# Side-chain substitutions in a minibinder against a Micromonospora Aha1-family protein

The target is an Activator of Hsp90 ATPase 1 (Aha1) family protein from Micromonospora. Its site comprises an exposed strand edge, the helices beside it, and a sheet face with a hydrophobic patch bordered by arginines.

Target sequence: MPALRLFEAFADETARAHWLPDVEVRVRTATAPRSFRADWAGGPTRIVVGIDAVGESKARVNVLHEKLTGAEQAAELKAYWRDRLAALKALLETDGDQR

The binder has 92 residues. Its third strand pairs with the target's edge strand, its own sheet meets the target's helices, and its two helices lie across the target's sheet.

Starting binder sequence: SNSNKWKKLKAPGYDSYISENGQLMIQGMGDPDMSEEEKKESRRNFLEIMKKDIEEGKISKEEIEDHKDLFEFMREEFPELADEILKLIDEQ

Predicted complex (target, then binder):
Amino acid sequence: MPALRLFEAFADETARAHWLPDVEVRVRTATAPRSFRADWAGGPTRIVVGIDAVGESKARVNVLHEKLTGAEQAAELKAYWRDRLAALKALLETDGDQR
Amino acid sequence: SNSNKWKKLKAPGYDSYISENGQLMIQGMGDPDMSEEEKKESRRNFLEIMKKDIEEGKISKEEIEDHKDLFEFMREEFPELADEILKLIDEQ
């Protein structure tokens, strides 16, 4: 999928609800198509999302989740992000060339 | 030697890293097939994105300061890019 589609999946509240329905995300900045920064679940943690284009039809994402309180929270979030990013990949591959 | 050390977390599929001050970085979009070269390039591009956001004034000064330990960590892999970013921060 193009980088802009991946960006919109994070930045657009309606698109985000399809794969991140359980969390309140409060946008700090959104700079299409490369970066998205938000407060997570009402704080105090927050995320930075970086999106790089790999040619015209592929993109990669990096998520920095910061202000964590310790290793237990980090382990839970790692598993959570693995599951959610897999769901996002499946969603975008199923929805293909939607306008 | 550095006070904010990052560790690679062992897990299948994703590379992930945790810092001593509670930051978690997850690389890749569920793609277990990325080569080590692709993972490195993805980390470089993440730094380039952050540099550009700093240059364009997209990040608060408080948030930039919170990222300094990441930039110091990434200096081992990308010394010139990390130094460029750290100089930009000093100019803010």

All structures and binding outcomes described here are computed rather than measured. Each step alters the binder and is compared with the parent sequence, meaning the best design up to that point.

## 1. Tyr14→Leu

Tyr14, in binder strand 2, rests against target Arg82 and Leu85. The predicted verdict on Tyr14→Leu is essentially unaffected binding, and the parent sequence stays. Leucine keeps the Arg82 contact but loses Leu85, suggesting that the ring's extra reach contributes little.

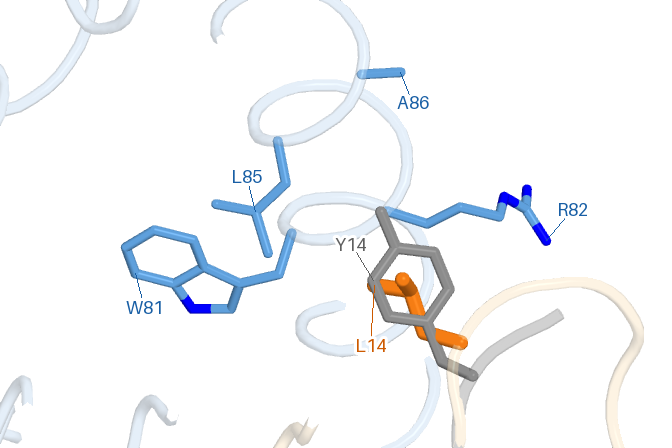
Tyr14→Leu near target Trp81, Arg82 and Leu85, with the old side chain gray, the new one orange and target residues blue. The close-ups each come from a single predicted structure, whose polar contacts are dashed; some don't hold up in repeat predictions, and the text doesn't count them.

## 2. Glu38→Asp

Glu38, in binder helix 1, only grazes target Arg60. Glu38→Asp seems to leave predicted affinity intact and is not adopted. Aspartate retains the charge and the marginal contact, so the shortening probably matters little.

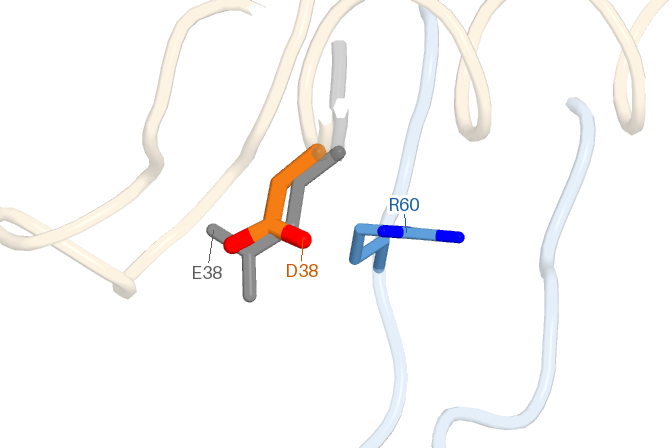
Glu38→Asp beside target Arg60.

## 3. Ser16→Tyr/Ile49→Tyr

Ser16 in strand 2 hydrogen-bonds to target Lys78, while Ile49 in helix 1 lies against target Arg34, Gly50 and Ile51. The pair leaves the modelled hold looser than that of the parent sequence. Tyr16 touches Lys78 without the hydrogen bond, and Tyr49 exchanges Gly50 for target Asp52 and bonds to the Ile51 backbone. Either ring may be too bulky, but their effects cannot be separated.

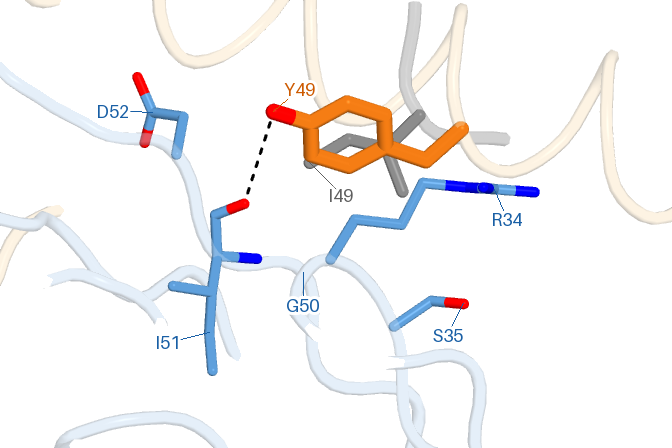
Ile49→Tyr among target Arg34, Gly50, Ile51 and Asp52.

## 4. Glu63→Lys

Glu63 in helix 2 forms a salt bridge with target Arg37 and touches Arg46. Glu63→Lys is predicted to be unfavorable for binding. The bridge disappears and lysine sits near target Arg28 and Arg46, likely replacing attraction with repulsion.

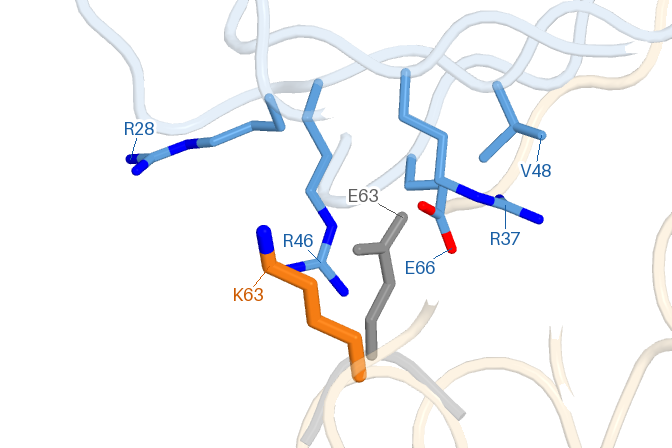
Glu63→Lys with target Arg28, Arg37, Arg46 and Glu66.

## 5. Gly22→Tyr

Gly22 in strand 3 makes backbone hydrogen bonds with target Lys67 and Leu68. The computed effect of Gly22→Tyr on binding is neutral, so glycine stays. Tyrosine keeps the Leu68 bond and lies along target Leu68 to Ala71, perhaps offsetting the lost bond to Lys67.

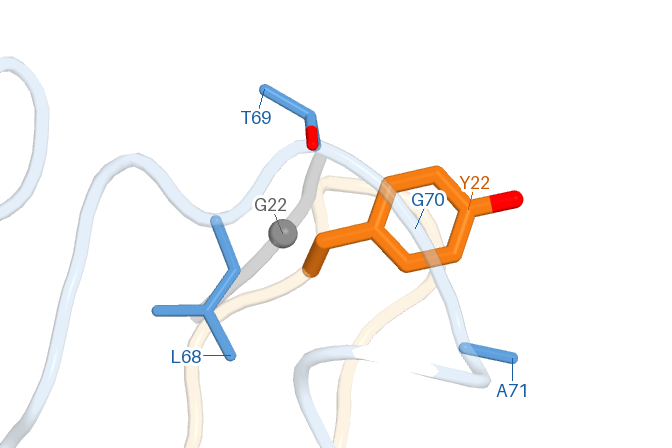
Gly22→Tyr alongside target Leu68, Thr69, Gly70 and Ala71.

## 6. Asp53→Gln

Asp53 in helix 1 forms salt bridges with target Arg34 and Arg37 and a hydrogen bond with Ser35. For Asp53→Gln, the prediction is much poorer binding. Glutamine preserves the Ser35 bond but neither bridge, which points to negative charge as the important property here.

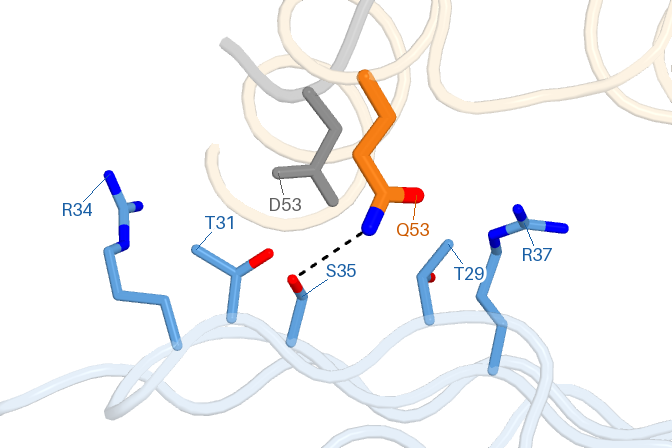
Asp53→Gln near target Arg34, Ser35 and Arg37.

## 7. Ile59→Val

Ile59, in the loop between the binder's helices, leans on target Arg37. Ile59→Val seems to enhance predicted affinity and enters the parent sequence. Valine keeps that contact, while binder Lys58 now meets target Thr31 and binder Glu62 gains a salt bridge to target Arg28. The smaller side chain may let its neighbors settle more favorably.

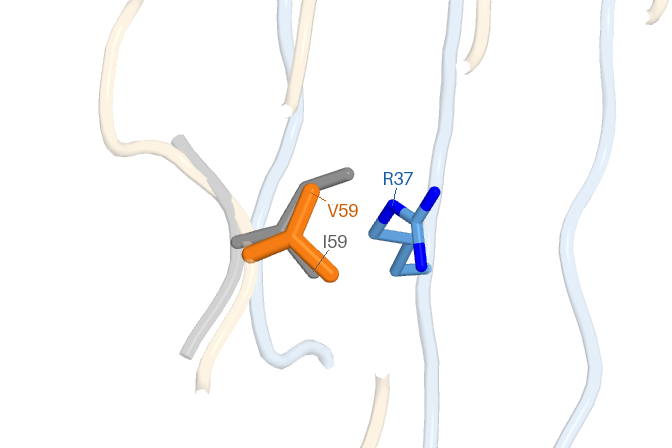
Ile59→Val beside target Arg37.

## 8. Asn21→His

Asn21, in the loop before strand 3, has no consistent target contact. Asn21→His leaves the modelled hold about as it was and is not retained. Histidine also finds no steady partner, as expected for a position outside the interface.

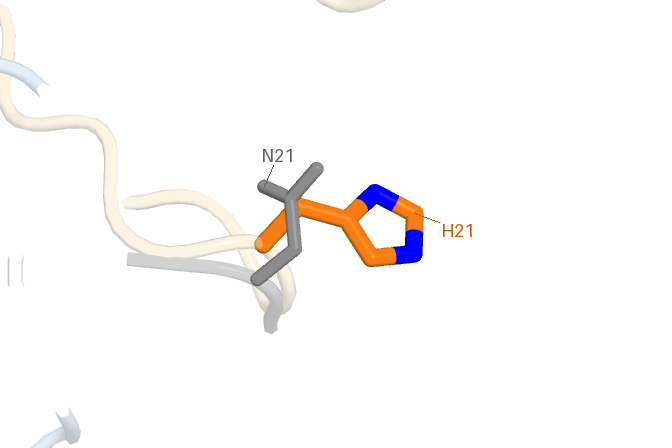
Asn21→His, with no target residue near enough to be drawn.

## 9. Gly22→Val/Ser42→Gln

Gly22 pairs with the backbone of target Lys67 and Leu68, while Ser42 in helix 1 hydrogen-bonds to target Asn62 and touches Arg60. The combination is strongly unfavorable for predicted binding. The binder shifts position, and both residues lose their hydrogen bonds and make only glancing contacts. Branched valine may distort the start of the strand, or glutamine may not fit the space serine occupied; neither is tested alone.

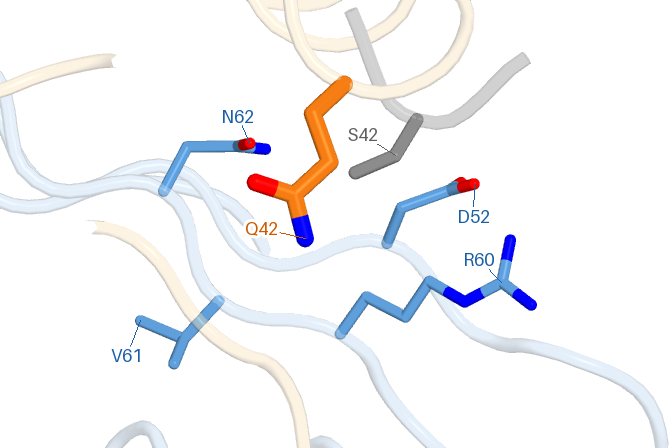
Ser42→Gln with target Asp52, Arg60, Val61 and Asn62.

## 10. Met50→Tyr

Met50 in helix 1 lightly brushes target Arg37 and Leu64. The computed effect of Met50→Tyr on binding is negative. Tyrosine grazes only Arg37, and binder Val59 loses its contact with that arginine. The rigid ring may disturb packing that flexible methionine supports.

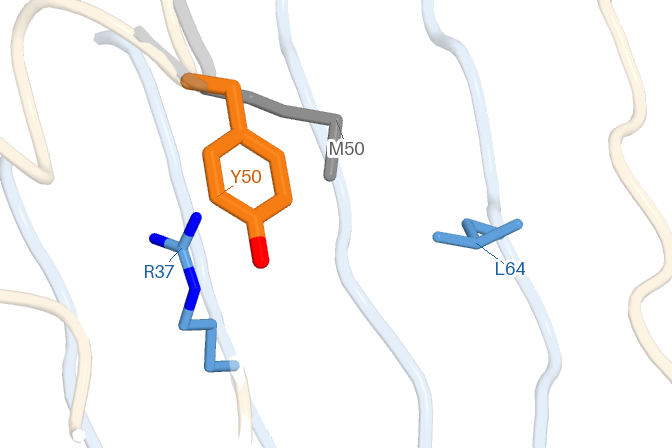
Met50→Tyr near target Arg37 and Leu64.

## 11. Phe46→Ile/Glu56→Pro

In helix 1, Phe46 covers target Val48, Gly50, Asn62 and Leu64, and Glu56 forms a salt bridge with target Arg34. The predicted result of the pair is far poorer binding. Isoleucine scarcely reaches the patch, and proline makes no steady contact. Lost aromatic packing, the missing bridge and proline's tendency to disrupt helices could each contribute.

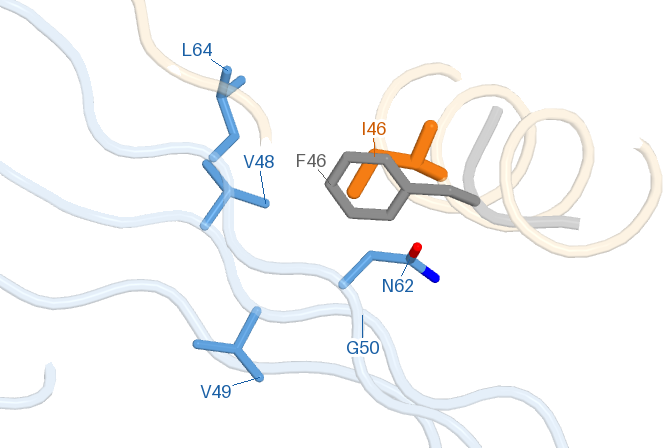
Phe46→Ile over target Val48, Gly50, Asn62 and Leu64.

## 12. Asp66→Gly/Leu70→Glu

In helix 2, Asp66 forms salt bridges with target Arg46 and Lys67, and Leu70 rests on target Leu64. Together the substitutions seem to diminish modelled affinity. Glycine loses both bridges, while Glu70 still touches Leu64 but lies near the like charge of target Glu66. Either change in charge, or a less stable helix, could be responsible.

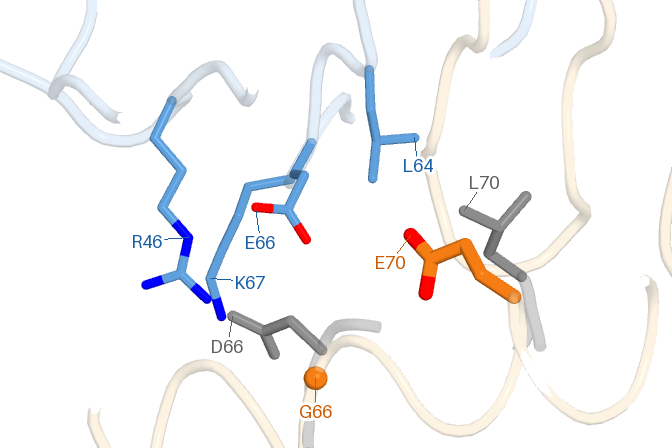
Asp66→Gly/Leu70→Glu with target Arg46, Leu64, Glu66 and Lys67.

## 13. Glu62→Arg

Glu62 in helix 2 forms salt bridges with target Arg28 and Arg46. Glu62→Arg leaves the predicted hold looser than that of the parent sequence. Arginine makes no lasting target contact, probably because this basic patch repels it.

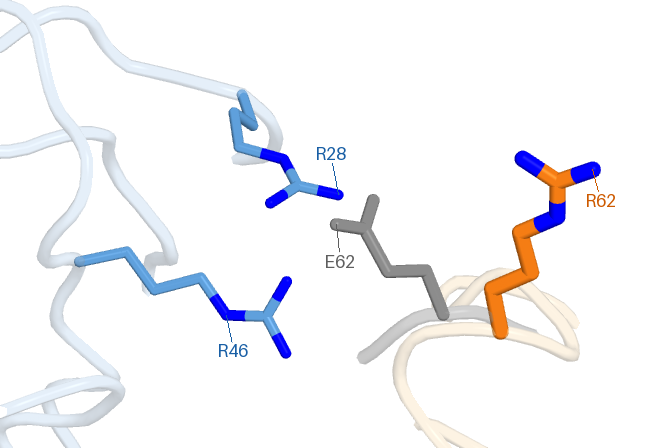
Glu62→Arg near target Arg28 and Arg46.

## 14. Ala11→Asp

Ala11 in strand 1 has no regular contact with the target. Ala11→Asp is favorable for predicted binding and joins Val59 in the parent sequence. Aspartate forms salt bridges with target Lys78 and Arg82. These apparently outweigh the loss of the bridge between binder Asp66 and target Lys67.

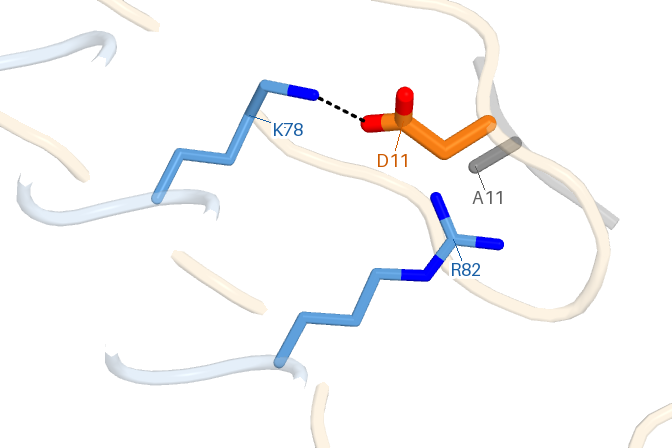
Ala11→Asp beside target Lys78 and Arg82.

## 15. Met50→Gly

Met50 of helix 1 again starts in faint contact with target Arg37 and Leu64. The modelled effect of Met50→Gly on binding is negative. Glycine only skims Arg37, and binder Glu63 loses its bridge to that residue. Since both tyrosine and glycine fare worse, methionine may help organize the binder around Arg37, although its direct contacts do not explain the losses.

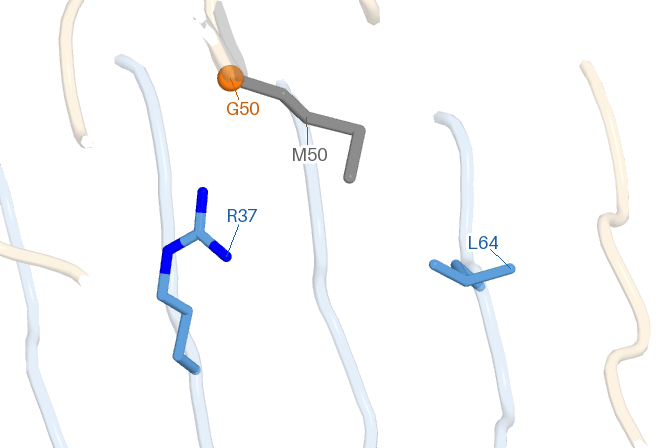
Met50→Gly near target Arg37 and Leu64.

## 16. Met29→Glu

Met29, in the loop after strand 3, nestles against target Leu6, Val61, Leu88 and Lys89. For Met29→Glu, the computed result is essentially unchanged binding, and methionine stays. Glutamate gives up that packing but makes a backbone hydrogen bond with Val61, while binder Asp11 loses its bridge to target Arg82. The contacts do not readily explain this tolerance.

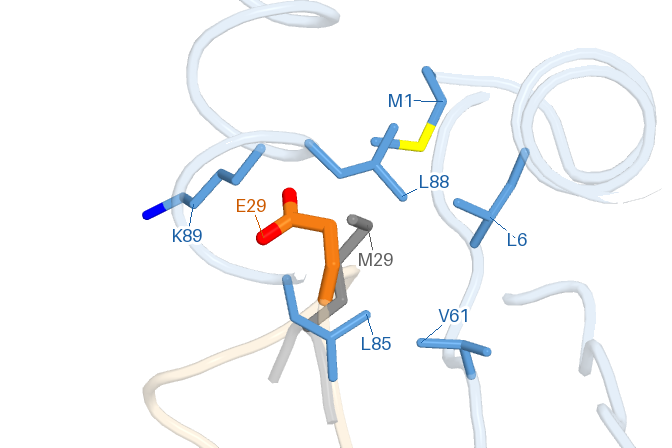
Met29→Glu among target Leu6, Val61, Leu88 and Lys89.

## 17. Leu9→Tyr/Ile26→Leu

Leu9 in strand 1 lies against target Lys78, while Ile26 in strand 3 pairs with the backbone of target Val63 and touches Trp81. The pair seems to enhance predicted affinity and is kept. Tyr9 hardly reaches Lys78, and Leu26 preserves both of isoleucine's interactions. Nearby, the backbone of binder Gly30 bonds to target Lys89, and binder Asp31 gains a salt bridge with target Lys58. A better-seated loop may account for the gain, but neither substitution can be credited alone.

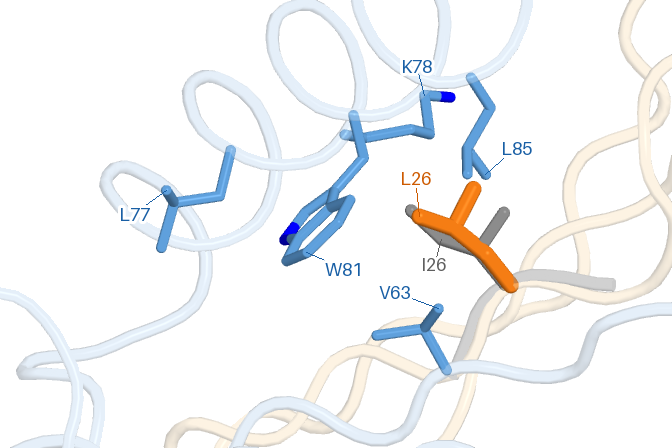
Ile26→Leu with target Val63, Leu77, Lys78, Trp81 and Leu85.

## The resulting design

The best design carries Leu9→Tyr/Ala11→Asp/Ile26→Leu/Ile59→Val. It ranks far above the starting binder in predicted binding, and its interface is modelled with confidence.

Final binder sequence: SNSNKWKKYKDPGYDSYISENGQLMLQGMGDPDMSEEEKKESRRNFLEIMKKDIEEGKVSKEEIEDHKDLFEFMREEFPELADEILKLIDEQ

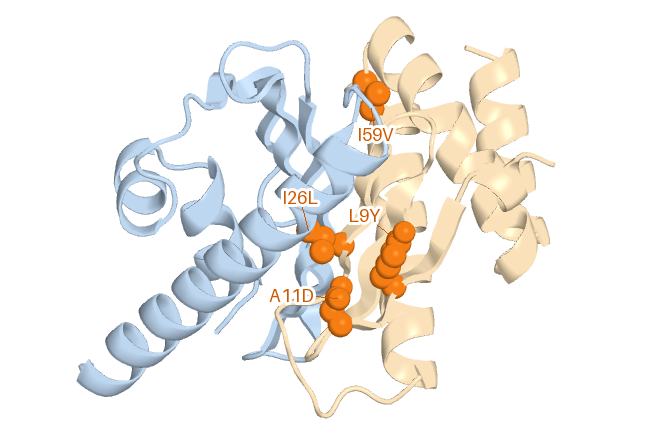
The final complex, with the target pale blue, the binder pale orange and side chains that differ from the start as orange spheres.

## What the target wants from a binder

Most clearly, the predictions favor acidic side chains facing the target's basic residues. Binder Asp53 engages target Arg34 and Arg37, binder Glu62 and Glu63 share target Arg28, Arg37 and Arg46, and binder Asp11 reaches target Lys78 and Arg82. Neutralizing position 53 or reversing the charge at 62 or 63 is disfavored.

The favored models also preserve backbone pairing from binder positions 22 to 28, with aliphatic Leu24 and Leu26 against the target's helix. They keep aromatic Phe46 over the hydrophobic patch, small polar Ser42 at target Asn62, and acidic Glu56 and Asp66, though the evidence for these four binder residues comes from paired substitutions. Valine is preferred to isoleucine at 59, and methionine to tyrosine or glycine at 50.

Binder positions 14, 21, 29 and 38 tolerate the replacements tried, and 22 accepts tyrosine. The predictions argue against combinations that add bulk at 16 and 49, disturb the strand pairing, or replace salt-bridging helix residues with glycine or proline.